# Candidate notes: a nanobody against the PH domain of Opy1

## The helix and strand under the binder

The target was the PH domain of Opy1 from the fission yeast Schizosaccharomyces pombe. The binder, a nanobody, covered one face of a helix rich in acidic side chains, together with a neighboring strand that offered a greasy residue, a lysine and a serine. Structures and outcomes alike were computed; no effect described here has been tested at the bench.

Target sequence: RVLKSGWLIKKGHATSTKKQLWAVLRRDQLSFYKDEKEYKTKFIFPTQDISAVAYYKEKSPKTFFLYLNEKIIRLIATSNEDAEEWVHVLRSTTG

Starting binder sequence: DVQLQASGGGSVQAGGSLRLSCVASQNISDYTLSGWYRQVPGSQRERVALIFNGRPNYAGSVEGRFTISRDNAKNSIYLQMNNLKPEDSAVYYCRAYIGRGYWGQGTQVTVSS

Numbering runs sequentially along each chain shown, not by an antibody scheme.

In the starting model, binder R95 formed a salt bridge with target E85, and binder R47 formed another with E84, although R47 also lay near the like-charged K57. Binder Y37 hydrogen-bonded to E85 and, like W103, packed against E81. L33 and L50 rested on E85, and L50 also touched H88, as did N57. F52 filled a nonpolar patch made by L3, V89 and S92. R55 held H88 through its backbone and the backbone of S92 through its side chain. On the strand, Y31 covered L3, while Y97 lay on K4 and hydrogen-bonded to S5. This starting binder was the first parent sequence.

## CDR3, CDR2 and CDR1 around the strand and helix

The first candidate carried Y to D at position 97, in CDR3. This mutation was predicted to impair binding. In the parent sequence, Y97 packed on target K4 and hydrogen-bonded to both the side chain and the backbone of S5. The model gave no reliable placement for D97, so a new attraction to K4 could not be assumed. A likely reason for the setback is that the tyrosine's contacts were lost without a dependable replacement. Y97 stayed.

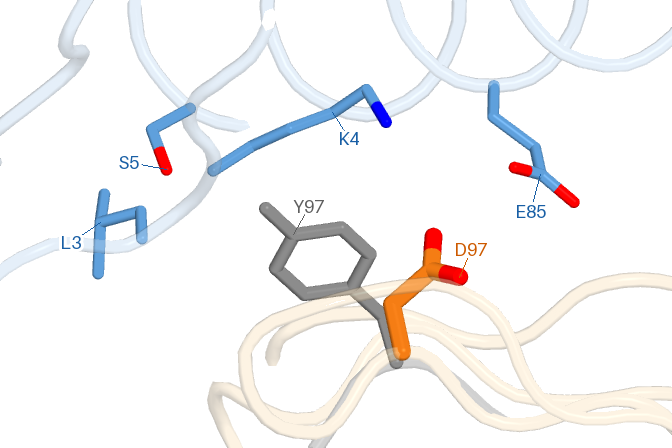
Y97D laid onto the earlier design's pose, with the old side chain in gray, the new one in orange and target residues L3, K4, S5 and E85 in blue. The close-ups each come from a single predicted structure, whose polar contacts are dashed; a bond that most other predictions lack is treated as absent in the text.

The next candidate combined L to F at position 50 with F to Y at position 52, both in CDR2. Within the binding region, the pair was predicted to disfavor binding. L50 had rested on target E85 and H88, and F52 on L3, V89 and S92. Neither new side chain could be placed with confidence. The added bulk at 50 and the added hydroxyl at 52 may both have suited these close, partly nonpolar contacts poorly, but the pair cannot be separated. Both original residues were kept.

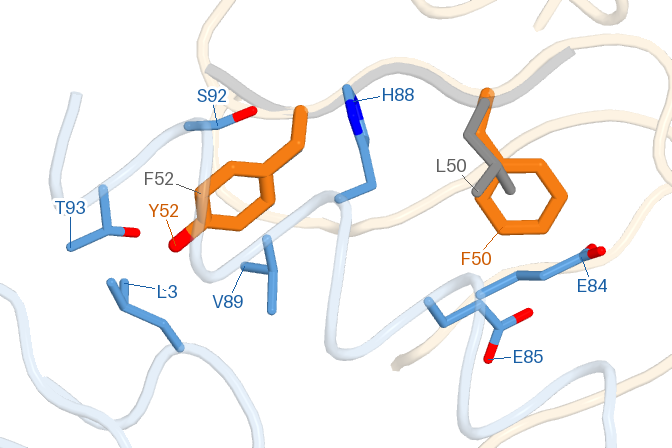
L50F and F52Y laid onto the earlier design's pose, near target residues L3, E84, E85, H88, V89, S92 and T93.

A single CDR1 mutation followed: Y to L at position 31. The variant was predicted to lose affinity. Y31 had packed against target L3, and the position of L31 was left uncertain. Leucine is itself nonpolar and could in principle suit L3, so the contacts do not fully explain the drop; the loss of the larger aromatic surface is one possibility. The parent sequence was unchanged.

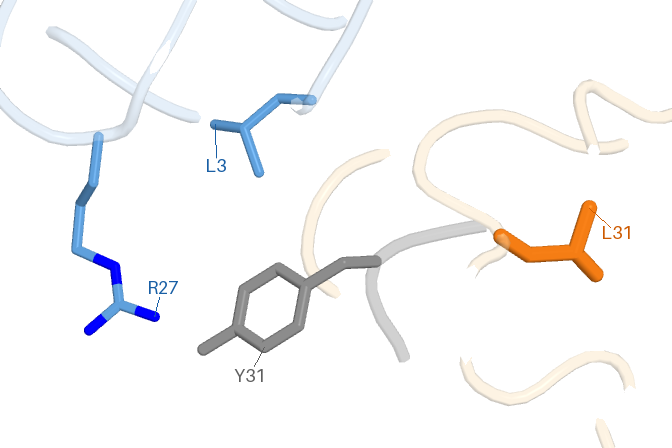
Y31L laid onto the earlier design's pose, near target residues L3 and R27.

Another CDR2 pair joined L to I at position 50 and N to R at position 57. Its interaction with the target was predicted to lose strength against the parent sequence. L50 had touched target E85 and H88, and N57 had also packed on H88. Neither replacement settled into a trustworthy position. Arginine is much longer than asparagine and brings a positive charge, which may have fitted poorly beside H88, but the change at 50 could equally be responsible. Neither mutation was carried forward.

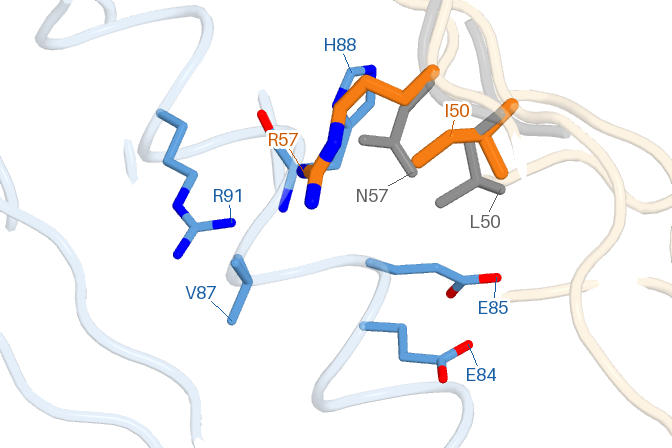
L50I and N57R laid onto the earlier design's pose, near target residues E84, E85, V87, H88 and R91.

Position 57 was then changed alone, from N to D. As far as binding the target goes, this mutation was predicted to be neutral. Asparagine and aspartate are nearly the same size, and D57 kept the packing that N57 had made on target H88. The similar shape probably accounts for the similar result, with the added negative charge making little net difference. N57 remained in the parent sequence.

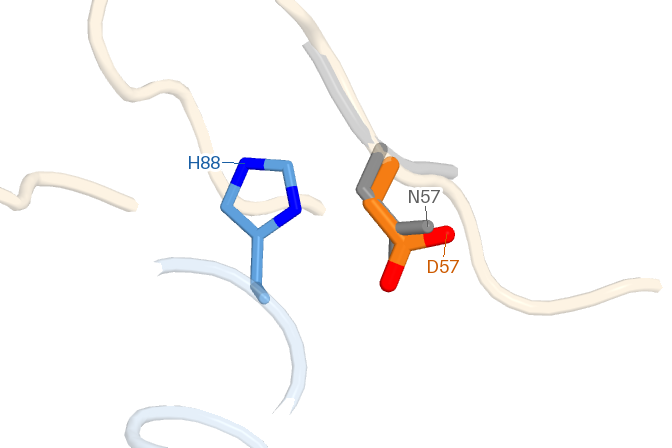
N57D beside target residue H88.

## The CDR1 position facing the helix

This candidate carried L to V at position 33, in CDR1. In simulations of the complex, it was predicted to bind far more favorably than the parent sequence. L33 had packed only on target E85; V33 kept that contact and added V89. Nearby, binder Y37 gained a hydrogen bond to the backbone of E81, L50 reached E84, and R95 packed on E81. The shorter, nonpolar valine probably let the binder sit more closely on the helix. V33 entered the parent sequence.

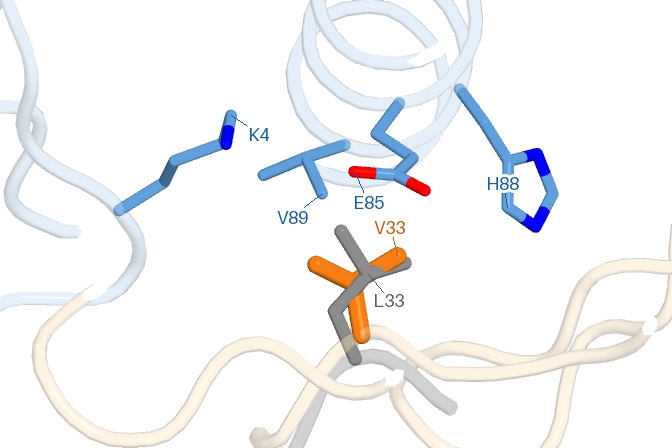
L33V near target residues K4, E85, H88 and V89.

## CDR2 and CDR3 beside H88, S92 and the strand

The following candidate paired N to T at position 57 with Y to L at position 97. Together they were predicted to disfavor binding strongly. N57 had packed on target H88, while Y97 had covered K4 and hydrogen-bonded to S5. Neither replacement had a dependable pose. Leucine cannot make a side-chain hydrogen bond, so losing the link to S5 is a plausible part of the cost, though the share due to N57T is unknown. The parent sequence kept N57 and Y97.

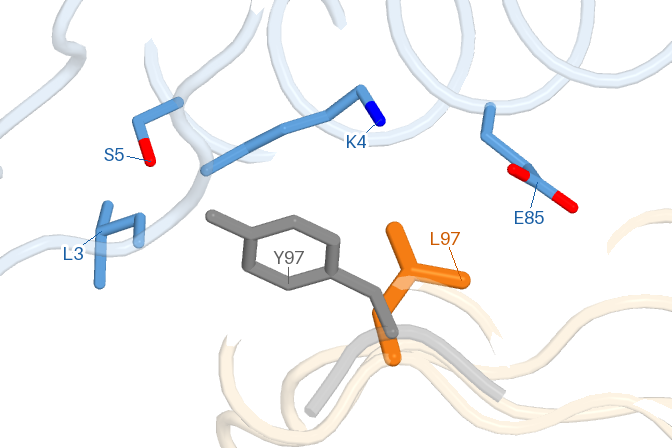
Y97L near target residues L3, K4, S5 and E85.

Next came R to G at position 55 together with Y to A at position 97. The pair was predicted to impair binding badly. R55 had hydrogen-bonded to target H88 through its backbone and to the backbone of S92 through its side chain, with packing on S92 as well. Y97 had held K4 and S5. Glycine and alanine offer almost nothing with which to rebuild such contacts, and neither was placed confidently. That probably explains the large loss, without showing which change cost more. R55 and Y97 were retained.

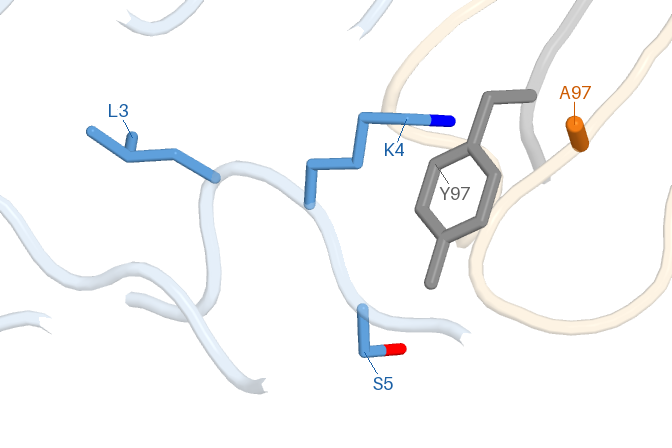
Y97A near target residues L3, K4 and S5.

Two CDR2 asparagines were then changed at once: N to D at position 53 and N to D at position 57. The double variant was predicted to gain affinity. N53 had made no steady contact with the target, whereas D53 formed a salt bridge with target R27. D57 packed on H88, just as N57 had. Because N57D alone had been neutral in an earlier background, the new opposite-charge pairing at 53 is the likelier source of the gain, though N53D was not tried alone. Both aspartates entered the parent sequence.

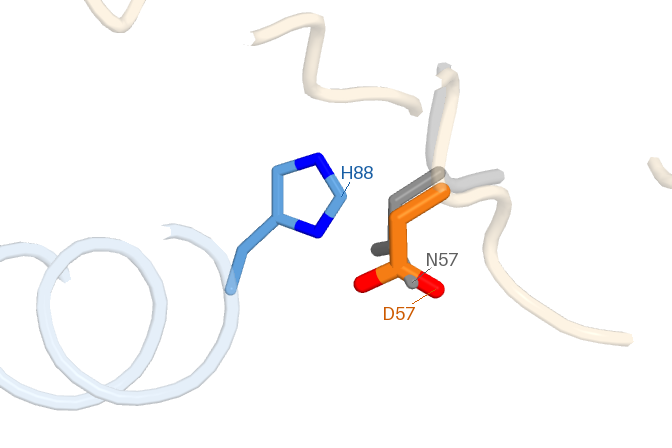
N57D beside target residue H88.

## Side chains facing E85, V89 and L3

This candidate changed V to L at position 33 and P to A at position 56. The interaction was predicted to lose a great deal of strength against the parent sequence. V33 had packed on target E85 and V89, while P56 had only grazed H88. The model was unsure of both new side chains. The result agrees with the earlier preference for valine over the longer leucine at 33, but P56A may have contributed. V33 and P56 were kept.

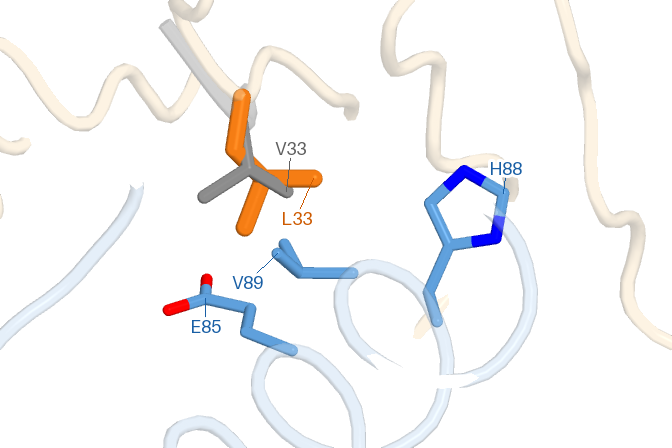
V33L near target residues E85, H88 and V89.

Another pair combined Y to I at position 31 with R to M at position 95. As far as binding the target goes, it was predicted to be strongly detrimental. By this stage Y31 packed on target R1 as well as L3, and R95 lay against E81 and E85 with a salt bridge to E85. Neither I31 nor M95 found a well-defined place. Methionine carries no charge, so the lost salt bridge is a reasonable suspect, although the effect of Y31I cannot be separated. Neither mutation was adopted.

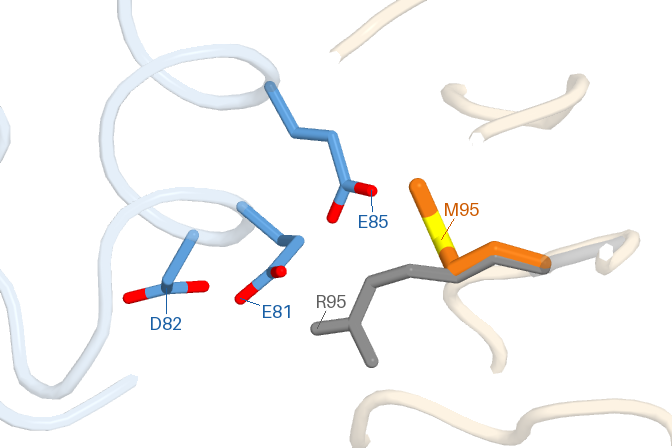
R95M laid onto the earlier design's pose, near target residues E81, D82 and E85.

The next mutation stood alone: F to G at position 52. The variant was predicted to bind far less favorably than the parent sequence. F52 had packed on target L3, V89 and S92; G52 made only slight contact with H88. Binder R55 also lost its backbone hydrogen bond to H88 and its packing on S92. Removing the whole aromatic side chain probably emptied the nonpolar patch and loosened its surroundings. F52 was retained.

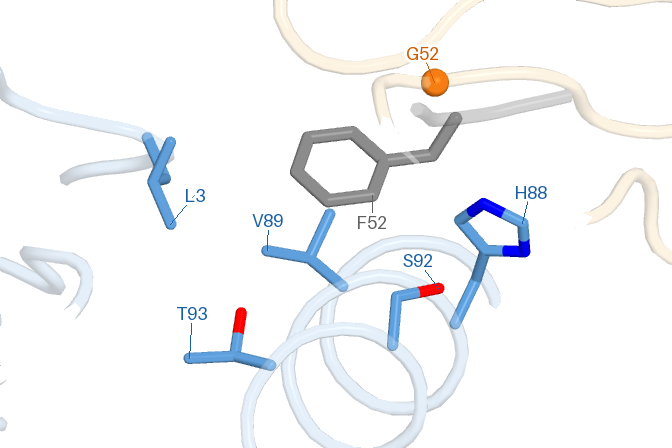
F52G near target residues L3, H88, V89, S92 and T93.

## The strand at L3 and K4, and CDR2 near H88

Here Y to L at position 31 was combined with Y to D at position 97. The pair was predicted to favor binding. L31 still packed on target R1 and L3, as Y31 had. D97 gave up the tyrosine's packing on K4 and hydrogen bonds to S5, but formed a salt bridge with K4, at the price of lying close to like-charged D82. That opposite-charge pairing may have helped. Each mutation had been unfavorable alone in the starting sequence, so the gain seems to depend on the combination, the altered background, or both. L31 and D97 joined the parent sequence.

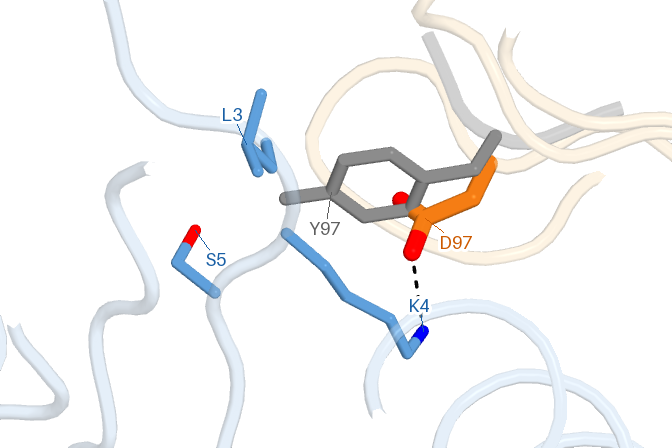
Y97D near target residues L3, K4 and S5.

A further candidate carried S to T at position 29 and D to F at position 57. This pair probably impairs binding, by a wide margin in the predictions. S29 had made no steady contact with the target, while D57 had packed on H88. The poses of T29 and F57 were both doubtful. Exchanging a small, charged side chain for a large aromatic one may have disturbed the fit beside H88, but S29T was not tested separately. S29 and D57 stayed.

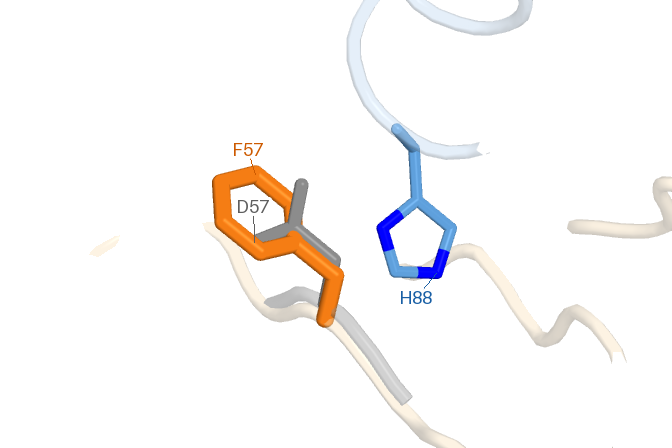
D57F laid onto the earlier design's pose, beside target residue H88.

## Position 33 and the CDR3 loop

The following candidate changed V to N at position 33. It was predicted to lose much of its affinity. V33 had packed on target E85 and V89, and no reliable pose emerged for N33. Asparagine is not much larger than valine but is polar, so a poor match to nonpolar V89 is the likeliest reason. V33 remained in the parent sequence.

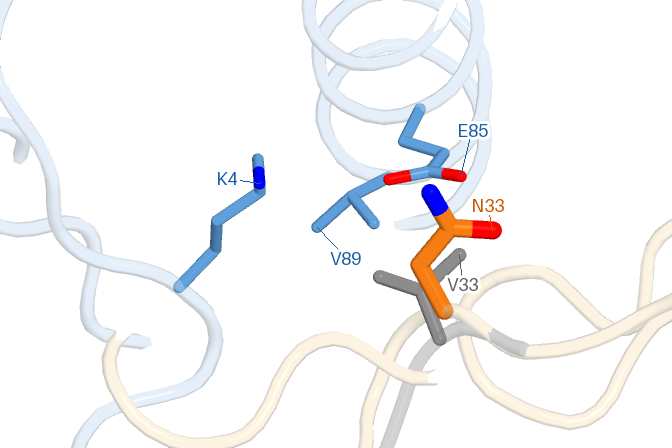
V33N laid onto the earlier design's pose, near target residues K4, E85 and V89.

In CDR3, I to L at position 98 was examined next. The variant was predicted to keep the strength of the parent sequence. Neither I98 nor L98 made a steady contact with the target, which fits the lack of effect from exchanging two nonpolar residues of similar size. Neighboring D97 no longer lay close to target D82, yet easing that like-charge approach brought no clear benefit. I98 was kept.

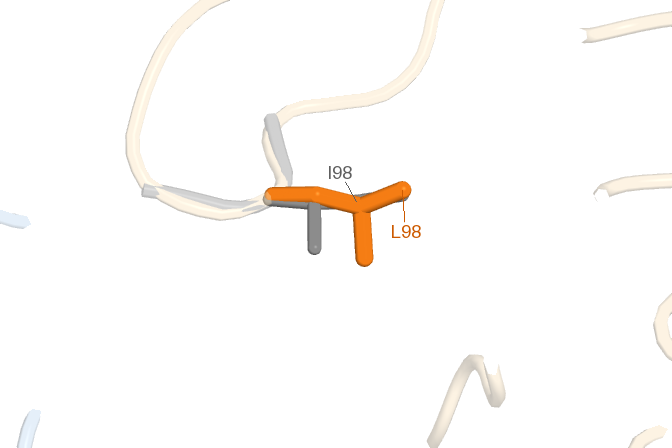
I98L, with no target residue close enough to be drawn.

Another CDR3 candidate carried D to Y at position 97. In simulations of the complex, it was predicted to bind far less favorably than the parent sequence. Y97 recovered its packing on target K4 and its hydrogen bonds to S5, but the salt bridge between D97 and K4 was gone. Losing that charge pairing may have mattered, though the regained contacts leave the size of the drop only partly explained. With L31 in place, aspartate was clearly preferred at 97, and D97 stayed.

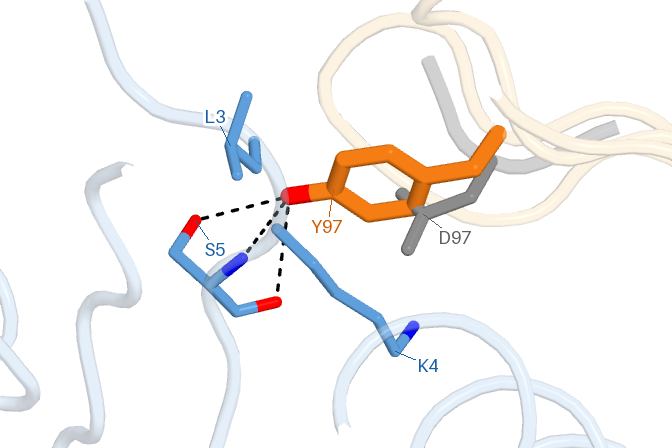
D97Y near target residues L3, K4 and S5.

## The resulting binder

The best overall design was the parent sequence carrying Y31L, L33V, N53D, N57D and Y97D. It was predicted to bind far better than the starting binder, with a confidently modeled interface.

Final binder sequence: DVQLQASGGGSVQAGGSLRLSCVASQNISDLTVSGWYRQVPGSQRERVALIFDGRPDYAGSVEGRFTISRDNAKNSIYLQMNNLKPEDSAVYYCRADIGRGYWGQGTQVTVSS

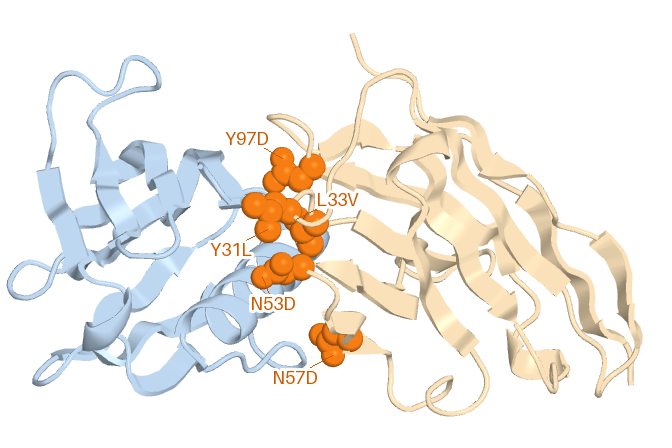
The whole final complex, with the target in pale blue, the binder in pale orange and the side chains that differ from the start as orange spheres.

## What this surface wants from a binder

The predictions favor a binder that matches charge around the edges of the site and keeps compact, nonpolar side chains against its greasy patches. Position 33 gave the clearest lesson: valine suited target E85 and V89, leucine was much weaker when valine replaced it, and polar asparagine was strongly disfavored. Position 52 wanted an aromatic side chain on L3, V89 and S92. Glycine there was very costly, while tyrosine was tested only alongside L50F.

The acidic helix favors positive partners. R95 and R47 made salt bridges with E85 and E84, and the one candidate that removed R95's charge fared badly, though it also changed position 31. R47, Y37 and W103 were never varied, so their value rests on their modeled contacts alone. R55 appears worth keeping for its hold on H88 and S92, and L50 for its packing on the helix, but both were tested only in pairs.

The basic residues R27 and K4 favor negative partners, supplied by D53 and D97. D97 depends on context: it was unfavorable in the starting sequence, but favored later beside L31. L31 carries the same caution, having been unfavorable alone at the start. Near H88, position 57 accepted asparagine or aspartate about equally; threonine, arginine and phenylalanine appeared only in weaker pairs.

The predictions therefore advise against trimming F52, placing polar or longer side chains at 33, or giving up charge pairs without a replacement. They also favor retesting a failed mutation once its neighbors have changed.